User: The target is a PAS domain S-box protein from Bacteroidota.

Target sequence: MIDLRESQRVKALLENSPENFEQIIEETSLAICVTNQHGNYSAVNENYLRLYGYERDEMIGASFLIVVPEDDQDRLQDLHDIFMKLKDEIMRNWEVKNKDGHTFTISADAGFSPDIMGQPHKVTFIWPDDESDQRRMRER

Starting minibinder sequence: NEAYDAYIAASAVLKANPDLQETEKFIELWDLGNDLYELIAMGLEDEMPKAIKKVRKAMKKFQ

Co-folded model of the target and the binder:
Amino acid sequence: MIDLRESQRVKALLENSPENFEQIIEETSLAICVTNQHGNYSAVNENYLRLYGYERDEMIGASFLIVVPEDDQDRLQDLHDIFMKLKDEIMRNWEVKNKDGHTFTISADAGFSPDIMGQPHKVTFIWPDDESDQRRMRER
Amino acid sequence: NEAYDAYIAASAVLKANPDLQETEKFIELWDLGNDLYELIAMGLEDEMPKAIKKVRKAMKKFQ
């Protein structure tokens, strides 16, 4: 289960200094992505890239649905759209897929940022359930 | 809307109690809050009153 103290710490830093978001999202053990109101990646941290096996230029501008199993994509887009209205989401477990198509489970928390790059964003904080996936995210 | 209000209240309770993340009452509220969120997302309004009551009952365990 994701540690809510760590995700809340990072949320507070992003709230206080949104102009520094690129550095802030790197200074954690969590994997982090930043999606715009449409669900397209504006930023990801190195942990996120290692966890999913993508290069940064493959993810930025792409939909977050590239890490979502196809049967879940419509539902998860709807949930992203609801988040952008509510600006809040209870932490959740998800089944996701890496670039090779391997599925694994994560625990995720989310926060709303009104002002990253001067625009509203969802910030998603991720902790993989399995220790092997956690180790892969840390190493490299 | 009453479903959104219950969901946001549940989120606030969970976020106020991170040290309780491994407790049965935390896991229960977490599961029920997510069930309500799915009903909101699917627009299943007829099922919401029961889900709202379950969420509110689970929140009382934190009082």

Advisor: None of these binders has been made or tested, so every structure and outcome here is a prediction.

User: Round 1 mutates the binder with K15M/Q21K. Lys15 forms a salt bridge with target Asp88 and a backbone hydrogen bond to Gln8, while Gln21 hydrogen-bonds to the backbone of target Ile2 and Leu4. What happens?

Advisor: A large loss is predicted, and the starting design remains the current lead. No reliable bound arrangement emerges, so there are no new contacts to interpret, and neither mutation can be singled out.

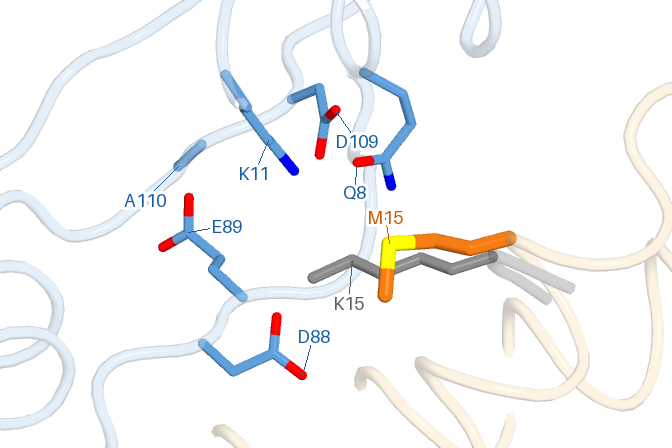
K15M near target Gln8, Lys11 and Asp88, with the old side chain gray, the new one orange and target residues blue. Each close-up shows one of several predicted models, with close polar atoms joined by dashes; the text counts only contacts that most of the models share.

User: Round 2 is Y37F. Tyr37, in the binder's second helix, touches target Leu79, Ile82, Leu86 and Glu89, and hydrogen-bonds to Glu89 and the Leu79 backbone.

Advisor: This is predicted to be neutral and is not kept. Phe37 retains only the Leu79 and Ile82 contacts, which suggests that the ring matters more than the hydroxyl.

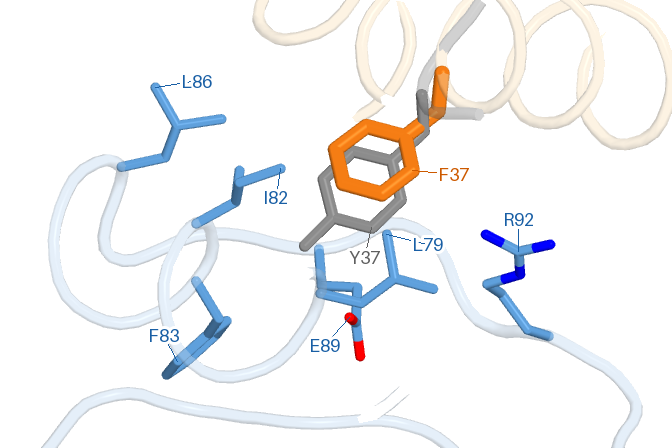
Y37F with target Leu79, Ile82, Leu86 and Glu89.

User: Round 3 tries A10I, in the first helix, where Ala10 only grazes target Ile90.

Advisor: The modelled interface deteriorates. Ile10 reaches Ile90, as do binder Trp30 and Asn34, but binder Ser11 loses touch with it. The branched side chain may disturb the fit around Ile90.

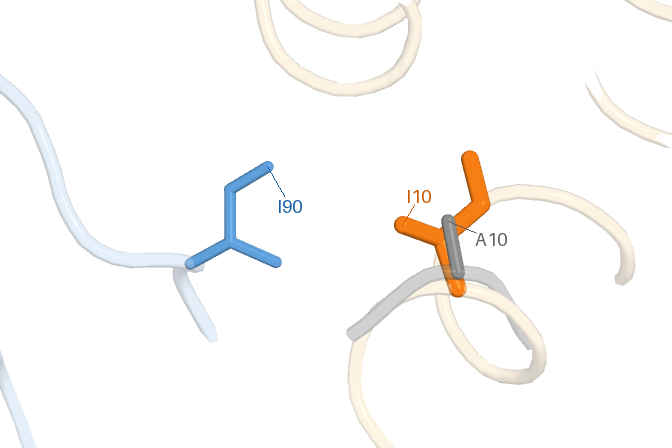
A10I beside target Ile90.

User: What about Y4E/F26S in round 4? Tyr4 rests against target Leu86, and Phe26 against target Met91.

Advisor: The pair brings a predicted gain and becomes the current lead. Glu4 keeps the Leu86 contact and adds a salt bridge to target Lys85, while Ser26 makes no lasting contact. Binder Tyr37 also gains a hydrogen bond to the target's Phe83 backbone. The new charge pair is a plausible cause, though either mutation could contribute.

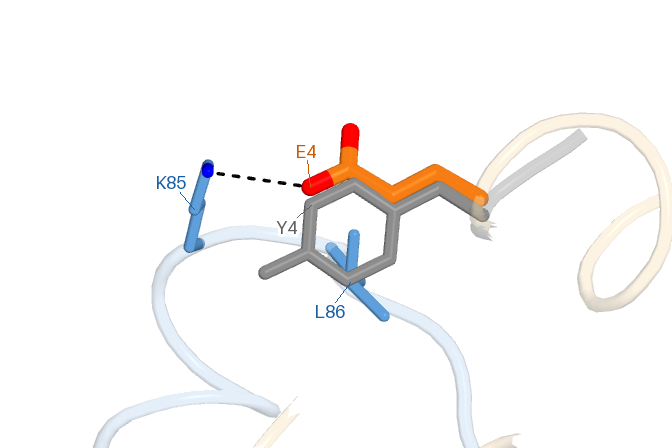
Y4E with target Lys85 and Leu86.

User: Round 5 applies A10I to this new lead, with Ala10 still at the edge of target Ile90.

Advisor: Again it is predicted to be deleterious. Ile10 meets Ile90 at the expense of binder Ser11, and binder Lys15 loses its hydrogen bond to target Gln8. The repeat suggests that position 10 is best left small.

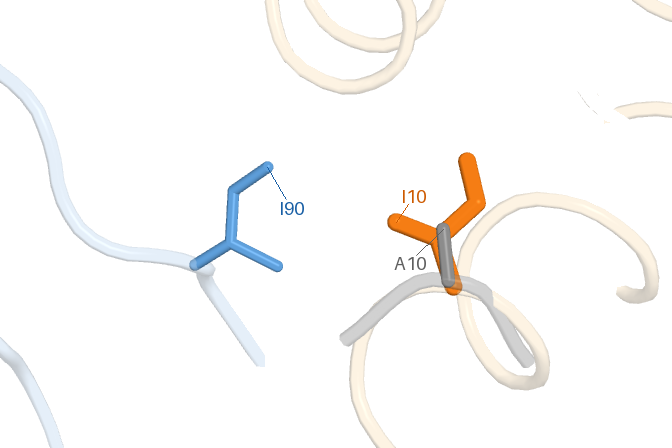
A10I and target Ile90.

User: Round 6 is E22G. Glu22, in the loop between the binder's helices, lies against target Met1.

Advisor: The prediction is a loss, so Glu22 stays. Gly22 has no stable contact with the target, and glycine's flexibility may also loosen the loop.

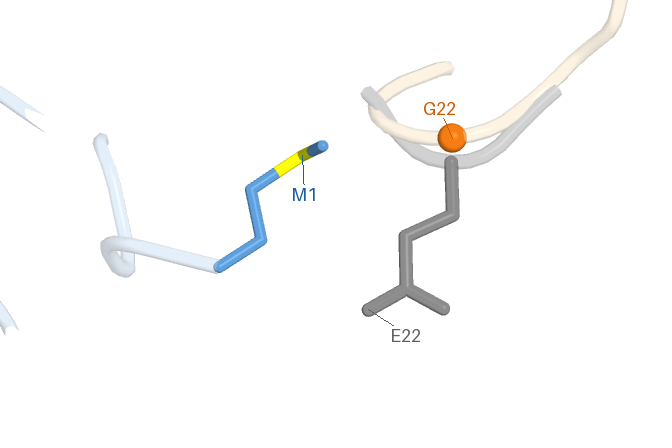
E22G near target Met1.

User: Round 7 combines E4K/Y37R. Glu4 pairs with target Lys85, while Tyr37 covers target Leu79, Ile82, Leu86 and Glu89.

Advisor: The modelled interface deteriorates sharply. Lys4 keeps Leu86 but loses the salt bridge. Arg37 forms one with Glu89, yet gives up Ile82, Leu86 and tyrosine's hydrogen bonds to the target backbone. A charged side chain probably suits this hydrophobic patch poorly, although both mutations may be costly.

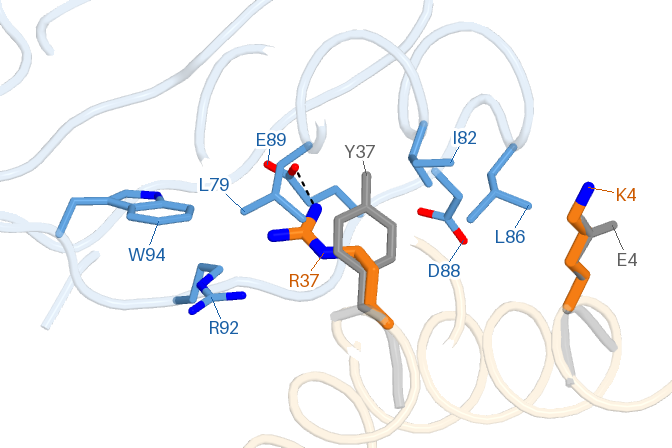
Y37R, from E4K/Y37R, with target Leu79, Ile82, Leu86 and Glu89.

User: In round 8 the mutation is N34Y. Asn34, in the second helix, hydrogen-bonds to the backbone of target Met91 and touches Arg92.

Advisor: It is predicted to be strongly deleterious. Tyr34 contacts target Ile90, Arg92 and Trp94, but the backbone hydrogen bond is gone. A compact amide seems to satisfy that backbone in a way the bulky ring cannot.

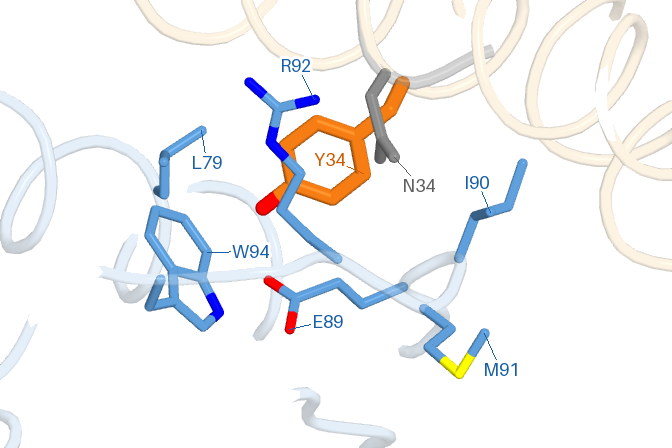
N34Y among target Ile90, Met91, Arg92 and Trp94.

User: Round 9 tests Y7W/I40R. Tyr7 lies on target Glu89 and Ile90 and hydrogen-bonds to the Ile90 backbone. Ile40 just brushes target Ile82.

Advisor: The result is a large predicted loss. Trp7 keeps both neighbors without the hydrogen bond, Arg40 hardly reaches Ile82, and binder Tyr37 loses target Phe83 and Leu86. The larger side chains may unsettle the nearby packing, though their effects cannot be separated.

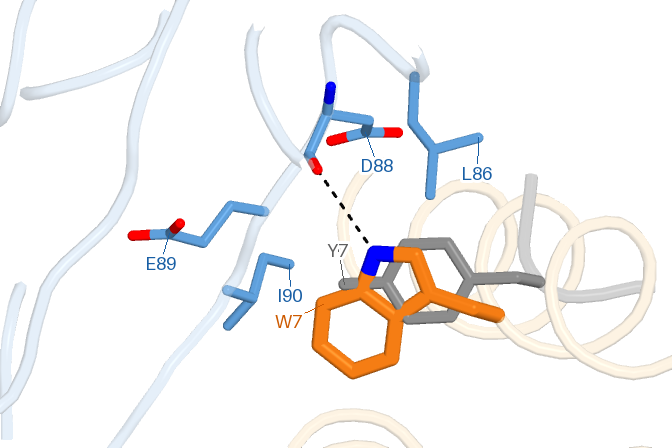
Y7W with target Glu89 and Ile90.

User: Round 10 is E4L/A41Q. Glu4 has its salt bridge to target Lys85, and Ala41 lightly touches target Leu79 and Ile82.

Advisor: Together they are predicted to be deleterious. Leu4 keeps only target Leu86. Gln41 reaches Leu79 and Ile82 and hydrogen-bonds to the target's Arg75 backbone, but binder Tyr37 loses Phe83 and Glu89. The missing salt bridge or the shifted Tyr37 could be responsible.

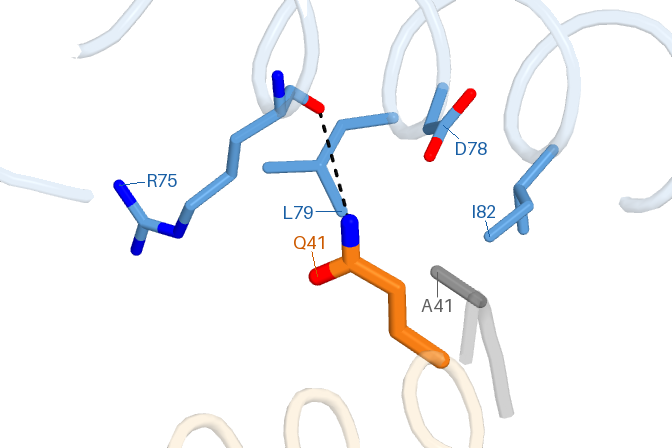
A41Q with target Arg75, Leu79 and Ile82.

User: How does L14K fare in round 11? Leu14, in the first helix, sits against target Ile90.

Advisor: A loss is predicted. Lys14 keeps Ile90 and adds target Leu4, a salt bridge to Asp109 and a hydrogen bond to the Glu89 backbone, but it comes close to the target's positive Lys11. Placing a charge against hydrophobic residues may cost more than these bonds return.

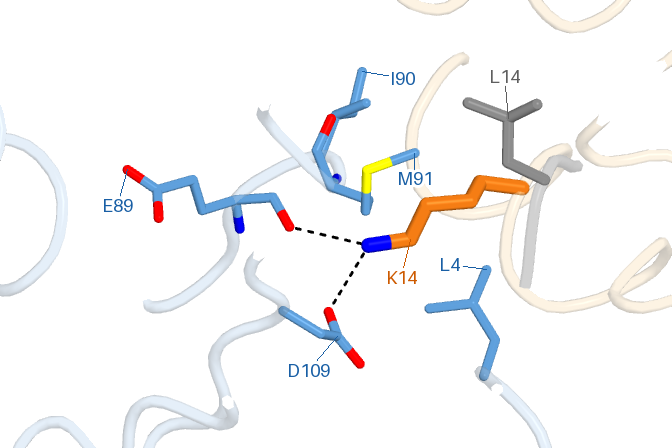
L14K with target Leu4, Glu89, Ile90 and Asp109.

User: Round 12 pairs Y7F/E38D. Tyr7 contacts target Glu89 and Ile90, with a hydrogen bond to the Ile90 backbone. Glu38 forms salt bridges with target Arg75 and Arg92 and touches Leu79.

Advisor: The modelled interface improves, making this the current lead. Phe7 loses the hydrogen bond but spans target Asp88, Glu89 and Ile90, while Asp38 keeps only the Arg92 salt bridge. The ring may sit better along this loop without its hydroxyl, but the credit belongs to the pair.

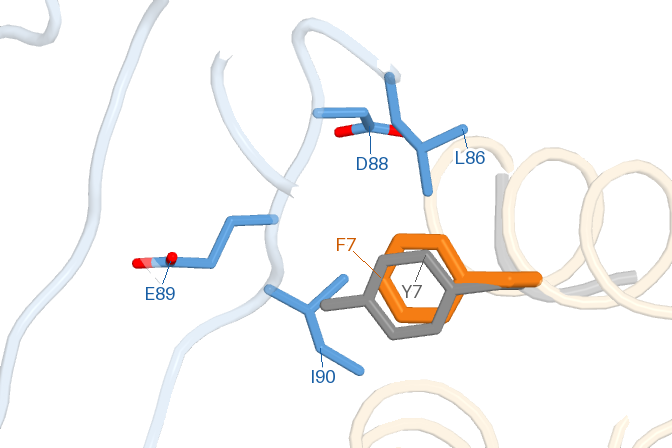
Y7F alongside target Asp88, Glu89 and Ile90.

User: Round 13 brings S11T/N34A. Ser11 hydrogen-bonds to target Asp88. Asn34 touches target Ile90 and hydrogen-bonds to Arg92 and the Met91 backbone.

Advisor: A heavy loss is predicted. Thr11 preserves its hydrogen bond and adds packing with Asp88 and Ile90, whereas Ala34 only touches Arg92. Since N34Y also removes the Met91 bond and fares badly, Asn34 is the likelier source, though Thr11 is not tested alone.

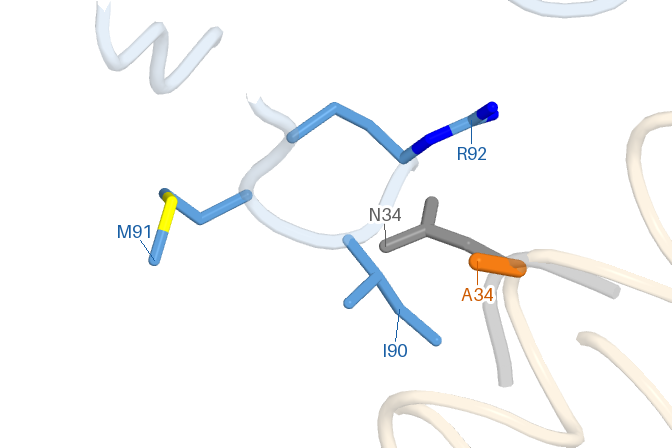
N34A with target Ile90, Met91 and Arg92.

User: Round 14 is E4F/F7M. Glu4 contacts target Lys85 and Leu86, and Phe7 lies along target Asp88, Glu89 and Ile90.

Advisor: This is predicted to be highly deleterious. Phe4 keeps Leu86 without the salt bridge, Met7 loses Asp88, and binder Trp30 and Asn34 both leave Ile90. Losing the charge pair and the flat ring at position 7 may each contribute.

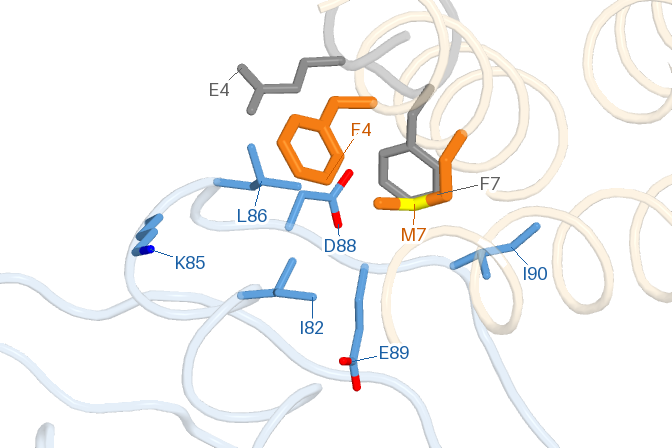
F7M, from E4F/F7M, with target Lys85, Leu86, Asp88, Glu89 and Ile90.

User: Round 15 tries W30R. Trp30, in the second helix, touches target Leu4, Ile90 and Met91.

Advisor: It is predicted to be beneficial and joins the current lead. Arg30 keeps Ile90 and Met91, and binder Ser11 regains Ile90, although binder Asn34 loses its hydrogen bond to target Arg92. No new salt bridge appears, so the contacts do not clearly explain the gain. A slimmer, flexible chain may simply fit better.

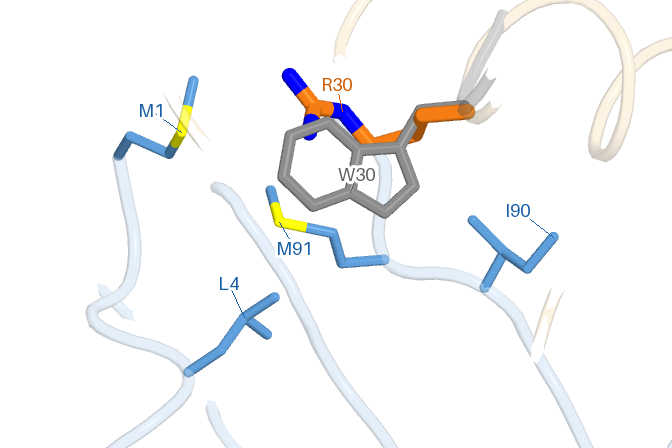
W30R with target Leu4, Ile90 and Met91.

User: In round 16, F7A/L14E changes two residues that touch target Ile90. Phe7 also contacts target Asp88 and Glu89.

Advisor: The modelled interface deteriorates severely. Ala7 has no steady partner. Glu14 touches target Leu4 and Ile90 and hydrogen-bonds to the Met91 backbone, but binder Arg30 and Asn34 lose Ile90. The pair probably strips away the hydrophobic cover around that residue.

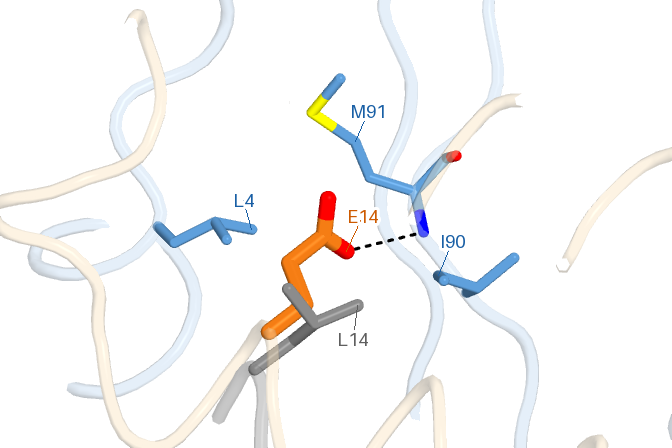
L14E with target Leu4, Ile90 and Met91.

User: Round 17 is K15H. Lys15 pairs with target Asp88, lies near the like-charged Lys11, and makes a backbone hydrogen bond to Gln8.

Advisor: No real change is predicted, and Lys15 stays. His15 keeps the backbone bond and adds packing and another hydrogen bond with Gln8. It sheds both the salt bridge and the likely repulsion, which may roughly cancel.

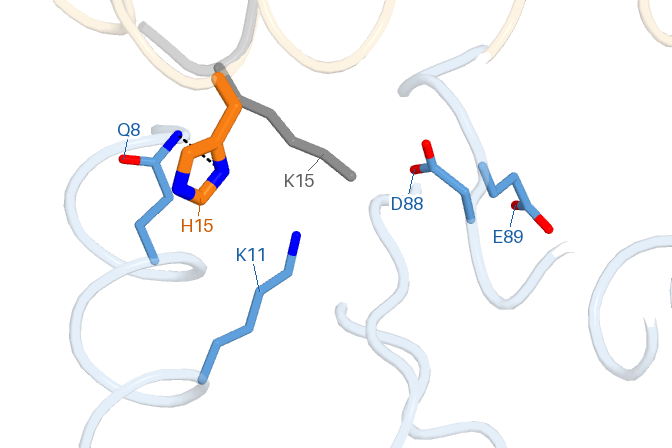
K15H with target Gln8, Lys11 and Asp88.

User: Round 18 tests Y37A/A41K. Tyr37 contacts target Leu79, Ile82, Leu86 and Glu89 and hydrogen-bonds to the backbone of Phe83 and Asp88. Ala41 touches target Ile82.

Advisor: The predicted loss is large. Ala37 merely grazes target Arg92. Lys41 reaches target Asp78, Leu79 and Ile82 but approaches the positive Arg75. Removing the ring likely leaves the hydrophobic patch uncovered, and charge repulsion may add to the cost.

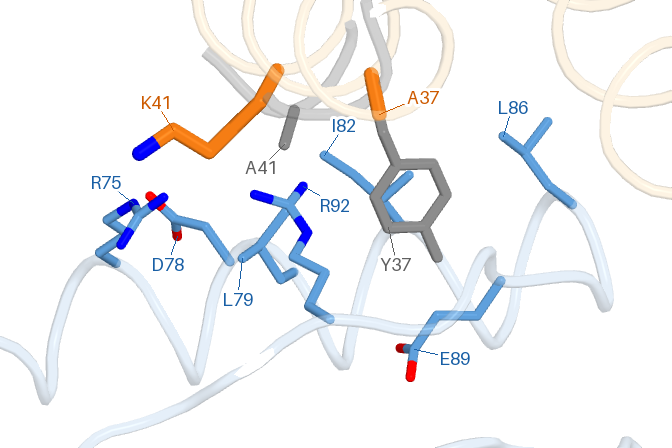
Y37A/A41K with target Arg75, Leu79, Ile82 and Leu86.

User: Round 19 is R30M/I40V. Arg30 lies against target Ile90 and Met91, and Ile40 against target Ile82.

Advisor: The pair is predicted to be neutral and is not adopted. Met30 keeps both contacts, while Val40 scarcely reaches Ile82. This suggests that position 30 depends more on a long, flexible chain than on charge.

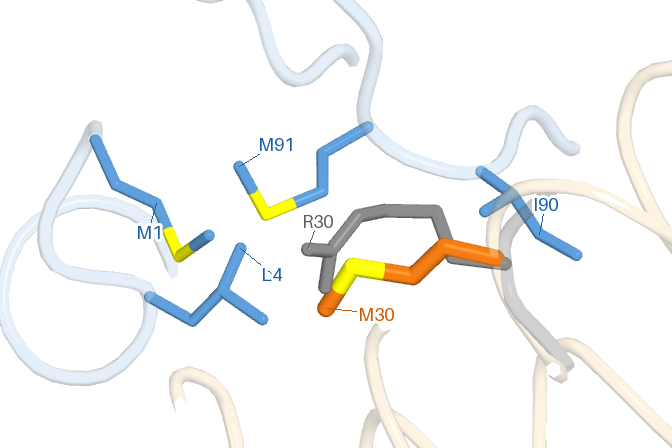
R30M with target Ile90 and Met91.

User: Which design is best overall?

Advisor: The lead from round 15, carrying Y4E/Y7F/F26S/W30R/E38D. Its interface is confidently modelled, and it is predicted to be a large gain over the start.

Final sequence: NEAEDAFIAASAVLKANPDLQETEKSIELRDLGNDLYDLIAMGLEDEMPKAIKKVRKAMKKFQ

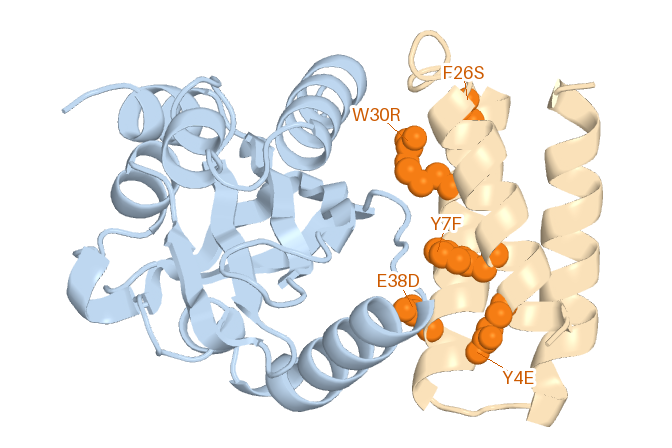
The final complex, with the target pale blue, the binder pale orange and side chains that differ from the start as orange spheres.

User: What does this target want from a binder?

Advisor: The predictions favor close packing around the target's loop from Asp88 to Met91. On the binder, that means phenylalanine at 7, hydrophobic leucine at 14, and a long, flexible arginine or methionine at 30. Asn34 supplies a hydrogen bond to the target's Met91 backbone. Binder position 37 favors an aromatic ring against target Leu79 and Ile82, with the hydroxyl apparently optional.

Around this core, the best design pairs binder Glu4 with target Lys85 and binder Asp38 with target Arg92, though neither mutation is tested alone. Its loop keeps Gln21 and Glu22 against the target's N-terminus, and position 15 accepts lysine or histidine.

The predictions disfavor isoleucine at binder position 10, charge at 14, glycine at 22 and replacing Asn34. Designs that lose the ring at 7 or 37, or enlarge Ala41, also fare worse, always alongside another mutation. Extra contacts seldom appear to compensate for disturbing the core.